Editing a nanobody against a Streptococcus suis prophage protein

A phenylalanine on a loop marks the site where this nanobody meets its target, a prophage protein from Streptococcus suis. The same loop carries two prolines, and neighboring helices add nonpolar and acidic side chains. All structures and binding effects described here are computed, not measured.

Target sequence: MIWNVKGTDYKLRLSTRQACEVEEKLGVNLLKIFMPKPGEQFNLPPLKVMLLVVQGALQKFHHGIKLDDVYDLFDAYIDEGYGQTELMTDIIVPLFEVSGFIPRNKEKEEPTLTAVE

Starting nanobody: QVQLVESGGGLVQPGGSLRLSCVASGFNNDNKLFVSYGWFRQAPGKEREGLSLINIMFGGFTSYSDSVKGRFTISRDNAKNTVYLQMNSLKPEDTAVYYCVAQFISKSPNPKYWGQGTQVTVSS

Modelled complex:
Amino acid sequence: MIWNVKGTDYKLRLSTRQACEVEEKLGVNLLKIFMPKPGEQFNLPPLKVMLLVVQGALQKFHHGIKLDDVYDLFDAYIDEGYGQTELMTDIIVPLFEVSGFIPRNKEKEEPTLTAVE
Amino acid sequence: QVQLVESGGGLVQPGGSLRLSCVASGFNNDNKLFVSYGWFRQAPGKEREGLSLINIMFGGFTSYSDSVKGRFTISRDNAKNTVYLQMNSLKPEDTAVYYCVAQFISKSPNPKYWGQGTQVTVSS
Repeated sequence: MIWNVKGTDYKLRLSTRQACEVEEKLGVNLLKIFMPKPGEQFNLPPLKVMLLVVQGALQKFHHGIKLDDVYDLFDAYIDEGYGQTELMTDIIVPLFEVSGFIPRNKEKEEPTLTAVE
Repeated sequence: QVQLVESGGGLVQPGGSLRLSCVASGFNNDNKLFVSYGWFRQAPGKEREGLSLINIMFGGFTSYSDSVKGRFTISRDNAKNTVYLQMNSLKPEDTAVYYCVAQFISKSPNPKYWGQGTQVTVSS
């Protein structure tokens, strides 16, 4: 998938190798970070956690990208009017879908879920 | 405004089954901010207990508390904006008011929307 930041296209794919490396850095199963238990409040993961996932996803096409480079990319993303919510909804979730870590949710592809009364 | 309406509660004998429904409306166009449906219950004099969750944002994965795992099943019908709780092998200790919950991402705090609740009574 493509992440456009300030007119530049960055290719994202989270390979099996990179997913394992990210899990090792975090010390936790990658999907557990995003999946609350019944009764738990859902919160966005810490920003650094999300950016480590993005860094891992950049490695296949942009080898050698450092976490500091990803901080700069996210700063540019913020300058365009986006934030952590959009990083989750527009980048992280689609990345997991195209990388095969979660199945596609067709409900998210068809925003006709709510007919307002 | 998000609204949730539960139905399907009632009186049932031990070992029996019930299917709860929760009809959701008022999500507008913020579907990508929607995280999950959940089911909670509260018995008299007890704290509210989370039972089950279906994670809409992350591929529709389901999870269950240990108290209901293997007996209760959460599911959804996208076309009807409805989430279900199939309750099998019901026990007297399952007697409670059952609530449907929808959770969204927001900047802070992340909002939860609750239904009015439906009574389930398991008795001889």

Numbering runs sequentially along each chain, not by an antibody scheme. The loop phenylalanine, target Phe42, lies against binder Val35, Gln103 and Ile105. In the binder's CDR2, Phe58 nestles among target Phe34, Met88, Val93, Phe96 and Ile102, while Lys32 of CDR1 forms a salt bridge with target Asp90. Each design is made from the best so far, called the incumbent, and compared with it.

The first design combines N28D with L53F, and predicted affinity is far lower. Binder Asn28 has no steady contact, whereas Leu53 rests against target Pro36 and Pro38. A phenyl ring may crowd those rigid prolines, but the design has no reliable pose to confirm this.

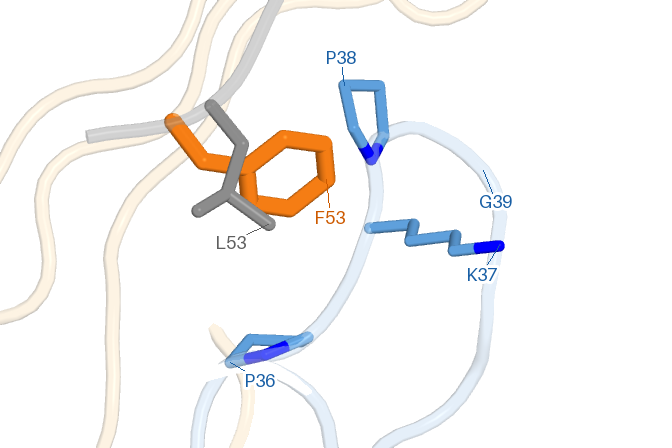
L53F beside target Pro36, Lys37 and Pro38, with the old side chain gray, the new one orange and target residues blue. Each close-up shows one of several predicted models, with close polar atoms joined by dashes; the discussion ignores those that don't recur across predictions.

With N31S and L53Y, predicted binding is again much weaker. Binder Asn31 makes no lasting contact, and the new complex cannot be placed with confidence. Two aromatic replacements for binder Leu53 now suggest limited room beside the target prolines, although each came with a second edit.

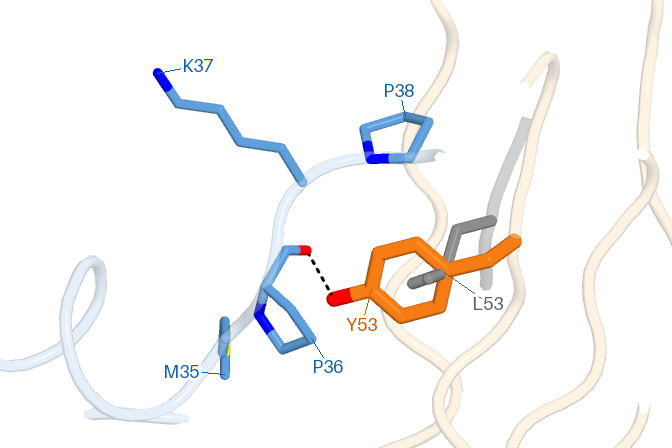
L53Y alongside target Met35, Pro36, Lys37 and Pro38.

Pairing M57V with N110V lowers predicted affinity sharply. In the incumbent, binder Met57 touches target Val93, and binder Asn110 hydrogen bonds to target Gln41 and the backbone of Phe42. Valine has neither methionine's reach nor asparagine's amide, but without a dependable pose the cause stays open.

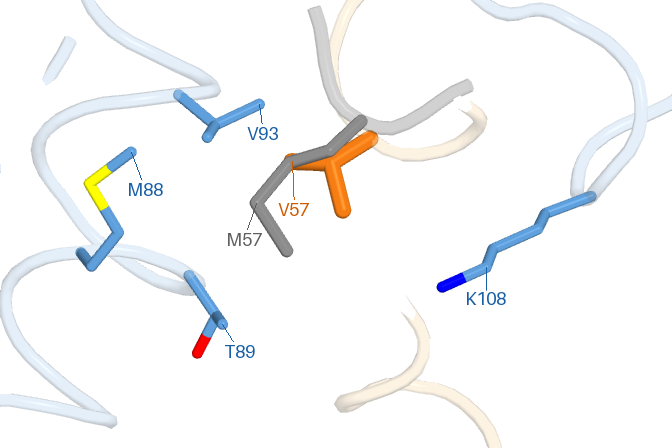
M57V near target Met88, Thr89 and Val93.

Next come N28D and F61T, which give far weaker predicted binding. Binder Phe61 spans target Met35, Ile102 and Pro103, a nonpolar patch that a small, polar threonine would probably cover poorly. The new arrangement is uncertain, and a cost from N28D cannot be excluded.

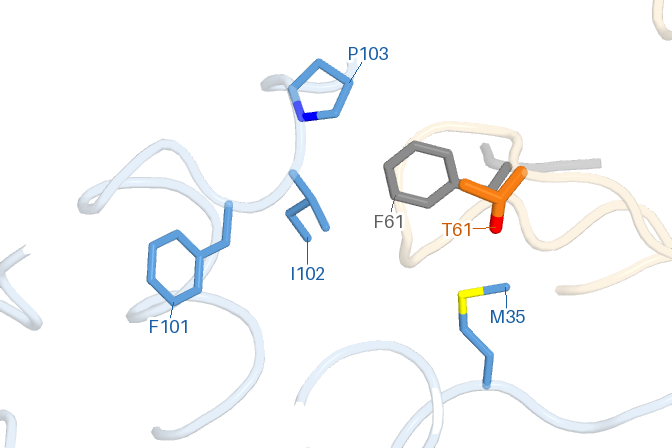
F61T with target Met35, Ile102 and Pro103.

The design with F27T and Q103N has much lower predicted affinity, so the starting nanobody remains the incumbent. Shortening binder Gln103 could withdraw it from target Phe42. Binder Phe27 has no regular target partner, but its ring may support CDR1. No trustworthy pose emerges to test either idea.

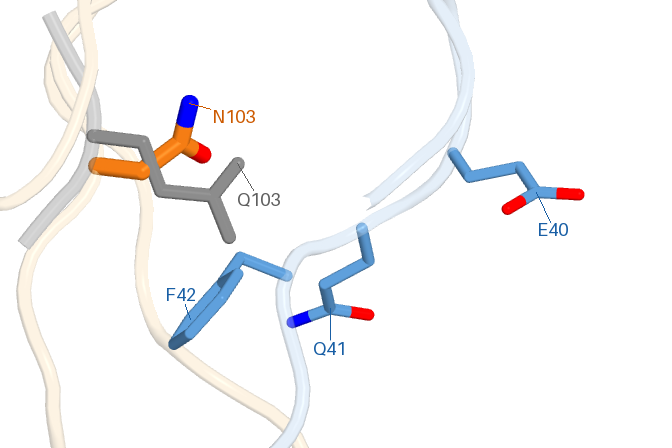
Q103N next to target Glu40, Gln41 and Phe42.

N55Y together with N110V makes predicted binding far stronger, and this design becomes the incumbent. Binder Asn55 only grazed target Phe34, Met35 and Pro36. Tyrosine lies against Met35 and Pro36 and hydrogen bonds to the Pro36 backbone, suiting a loop that offers both nonpolar side chains and an available carbonyl. Binder Val110 gives up the hydrogen bond to the target Phe42 backbone and presses against Phe42 and Asn43.

The pose shifts, separating binder Phe61 from target Ile102, binder Gln103 from target Phe42, and binder Ile105 from target Thr85. Since N110V fared badly alongside M57V, it is tempting to credit the tyrosine, but neither edit has been tested alone.

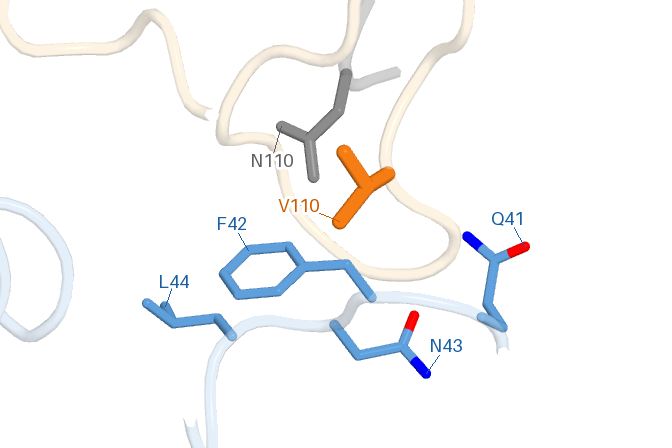
N110V among target Gln41, Phe42, Asn43 and Leu44.

On this new background, V35A and S108N yield far lower predicted affinity. Alanine trims the binder side chain that meets target Phe42, while binder Ser108 only brushes target Asn43. Reduced cover for Phe42 is a plausible cost, though the modelled placement is unreliable.

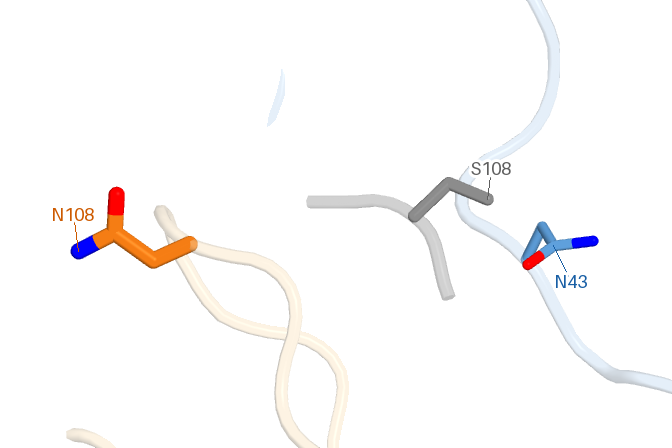
S108N near target Asn43, with the variant laid onto the incumbent's pose.

When S36T is joined by G59N, predicted binding is much weaker. Neither binder position had a steady contact before. Now Thr36 touches target Phe42, and binder Asn59 hydrogen bonds to target Glu97 and the backbone of Pro103, also leaning on that proline. However, the pose moves: binder Lys32 loses target Thr89 and its salt bridge to Asp90, and binder Ser63 leaves target Pro38. These losses apparently outweigh the gains.

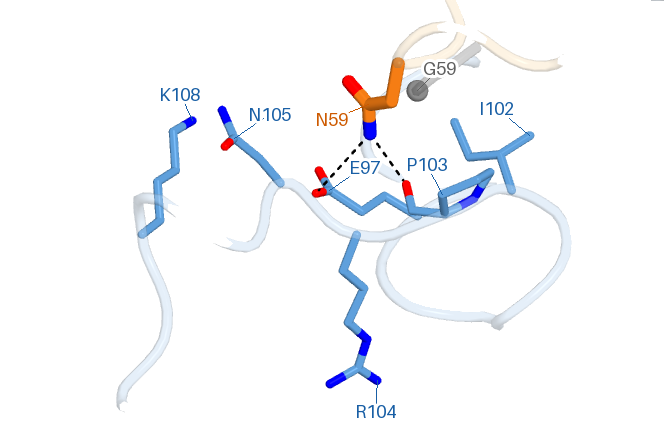
G59N with target Glu97, Pro103 and Asn105.

M57I and Q103D bring a large drop in predicted affinity. Isoleucine puts a stiffer, branched side chain where binder Met57 meets target Val93. Aspartate puts a charge where binder Gln103 skims the nonpolar target Phe42. Either could be unfavorable, and there is no credible pose to distinguish them.

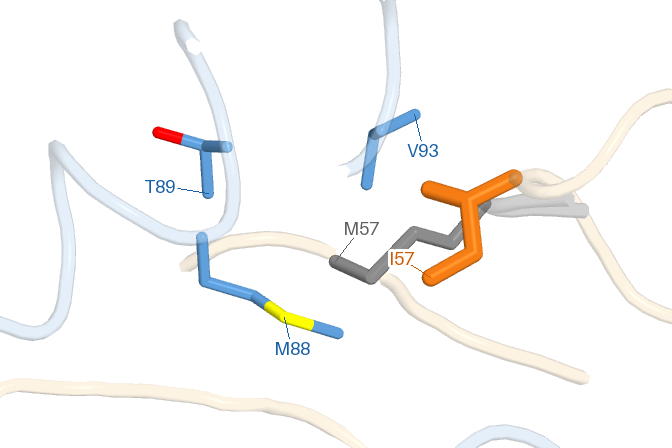
M57I laid onto the incumbent's pose, beside target Met88, Thr89 and Val93.

For L53N with S108G, predicted binding is weaker. Binder Leu53 sits against target Pro38, but in the shifted pose asparagine makes only glancing contact with Pro36, Lys37 and Pro38. Binder Gly108 loses serine's faint touch on target Asn43. The proline surface probably prefers leucine's hydrocarbon to an amide, although glycine may also loosen CDR3.

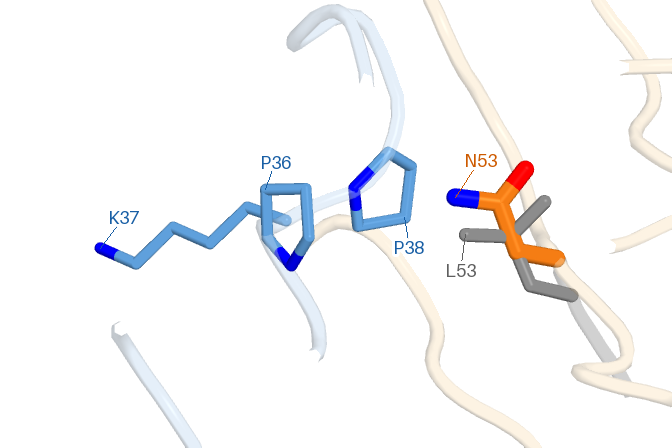
L53N facing target Pro36, Lys37 and Pro38.

Combining Y55L and I105V leaves predicted affinity far lower. Leucine has no hydroxyl to reproduce the hydrogen bond from binder Tyr55 to target Pro36, and valine shortens binder Ile105 where it meets target Leu44. Both explanations are inferred from the incumbent, as the edited complex has no well-defined arrangement.

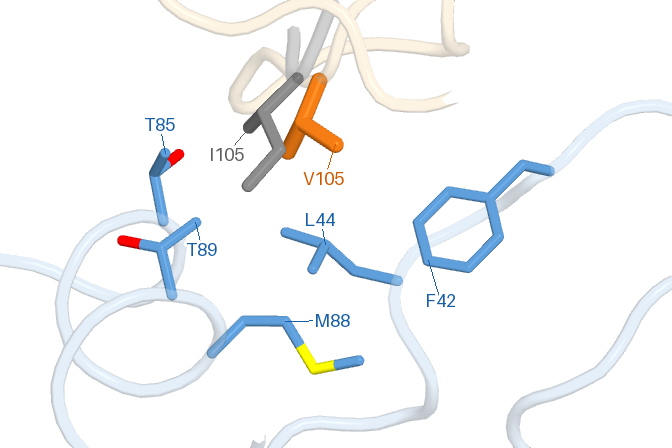
I105V amid target Phe42, Leu44 and Thr85.

G59N and S108N, now paired with each other, give stronger predicted binding, and both pass into the incumbent. Binder Asn59 lightly touches target Glu97 and Asn105, where glycine had no consistent partner. Binder Asn108 brushes target Leu44 as well as Asn43. Such faint contacts do not explain the gain. The result does suggest that the earlier setbacks with these edits arose from their companions, S36T and V35A, or from those particular combinations.

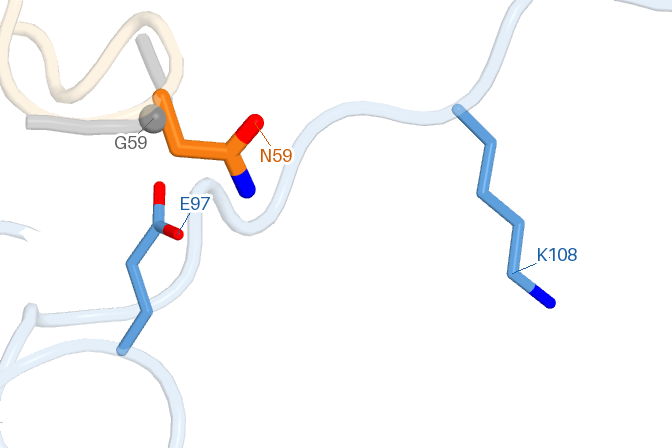
G59N near target Glu97 and Lys108.

With L33I and Q103D, predicted affinity falls steeply. Binder Ile33 settles against target Thr89, which leucine scarcely reached, and binder Asp103 sits loosely by target Glu40, Gln41 and Phe42, where Glu40 might repel it. As the pose shifts, target Phe42 gains binder Ile105 but loses binder Val110. Binder Lys32 again parts from target Thr89 and Asp90, so loss of this salt bridge has twice accompanied a large decline.

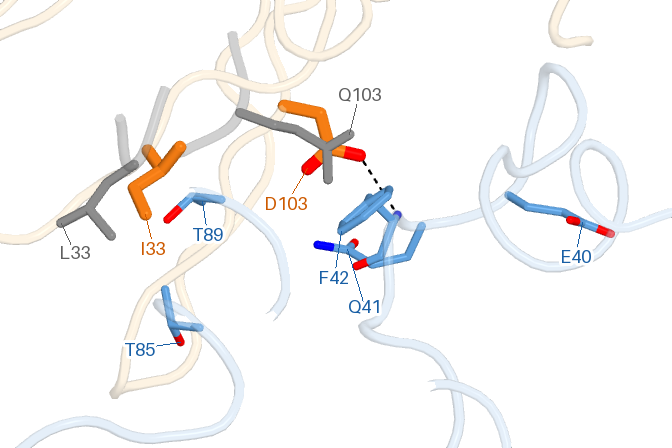
L33I and Q103D with target Glu40, Gln41, Phe42, Thr85 and Thr89.

A design carrying V35A and F61I shows weaker predicted binding. Binder Ala35 still reaches target Phe42, now joined by binder Ile105. Binder Ile61 keeps target Met35 and Pro103 and adds Ile102. The contacts alone do not account for the decline; perhaps the smaller side chains fill the same spaces less completely.

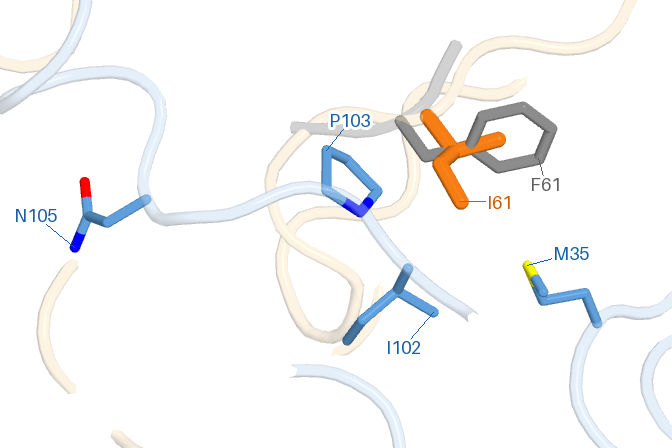
F61I beside target Met35, Ile102 and Pro103.

F58M with I105H results in much lower predicted affinity. Binder Phe58 is surrounded by target Phe34, Met35, Met88, Val93 and Ile102, a hydrophobic cluster that flexible methionine may fill less well. Histidine adds polarity where binder Ile105 lies loosely by target Leu44 and Thr85. The pose is too uncertain to assign the loss to either edit.

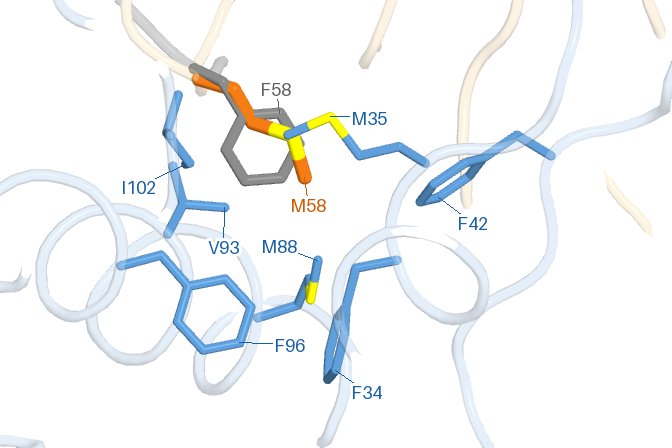
F58M among target Phe34, Met35, Met88, Val93 and Ile102.

The best design overall is therefore the twelfth, which carries N55Y, G59N, S108N and N110V. Its predicted affinity is far higher than that of the starting nanobody, and its interface is modelled with confidence. The backbone of binder Val110 hydrogen bonds to target Gln41 and Asn43, and that of binder Thr62 to target Asn105.

Final nanobody: QVQLVESGGGLVQPGGSLRLSCVASGFNNDNKLFVSYGWFRQAPGKEREGLSLIYIMFNGFTSYSDSVKGRFTISRDNAKNTVYLQMNSLKPEDTAVYYCVAQFISKNPVPKYWGQGTQVTVSS

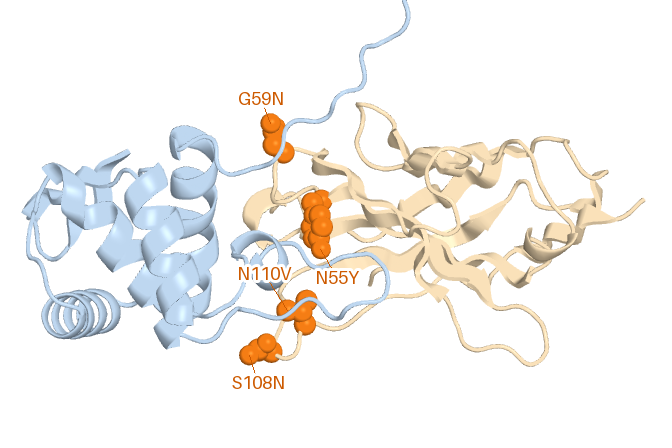
The whole final complex, with the target pale blue, the binder pale orange and side chains that differ from the start as orange spheres.

Because the edits come in pairs, the preferences of single positions remain inferences. Along the target's proline-bearing loop, the predictions favor binder Tyr55, which supplies both a ring and a hydrogen bond, and Leu53 over an aromatic or polar replacement. Around target Phe42 they favor binder Val35 and, in company with Tyr55, Val110. Against the target's nonpolar cluster they favor the rings of binder Phe58 and Phe61 and the unbranched Met57. Asparagines at binder positions 59 and 108 help as a pair at the rim. The predictions argue against shrinking the hydrophobic anchors, placing aspartate at binder position 103, or gaining new contacts at the expense of the salt bridge from binder Lys32 to target Asp90.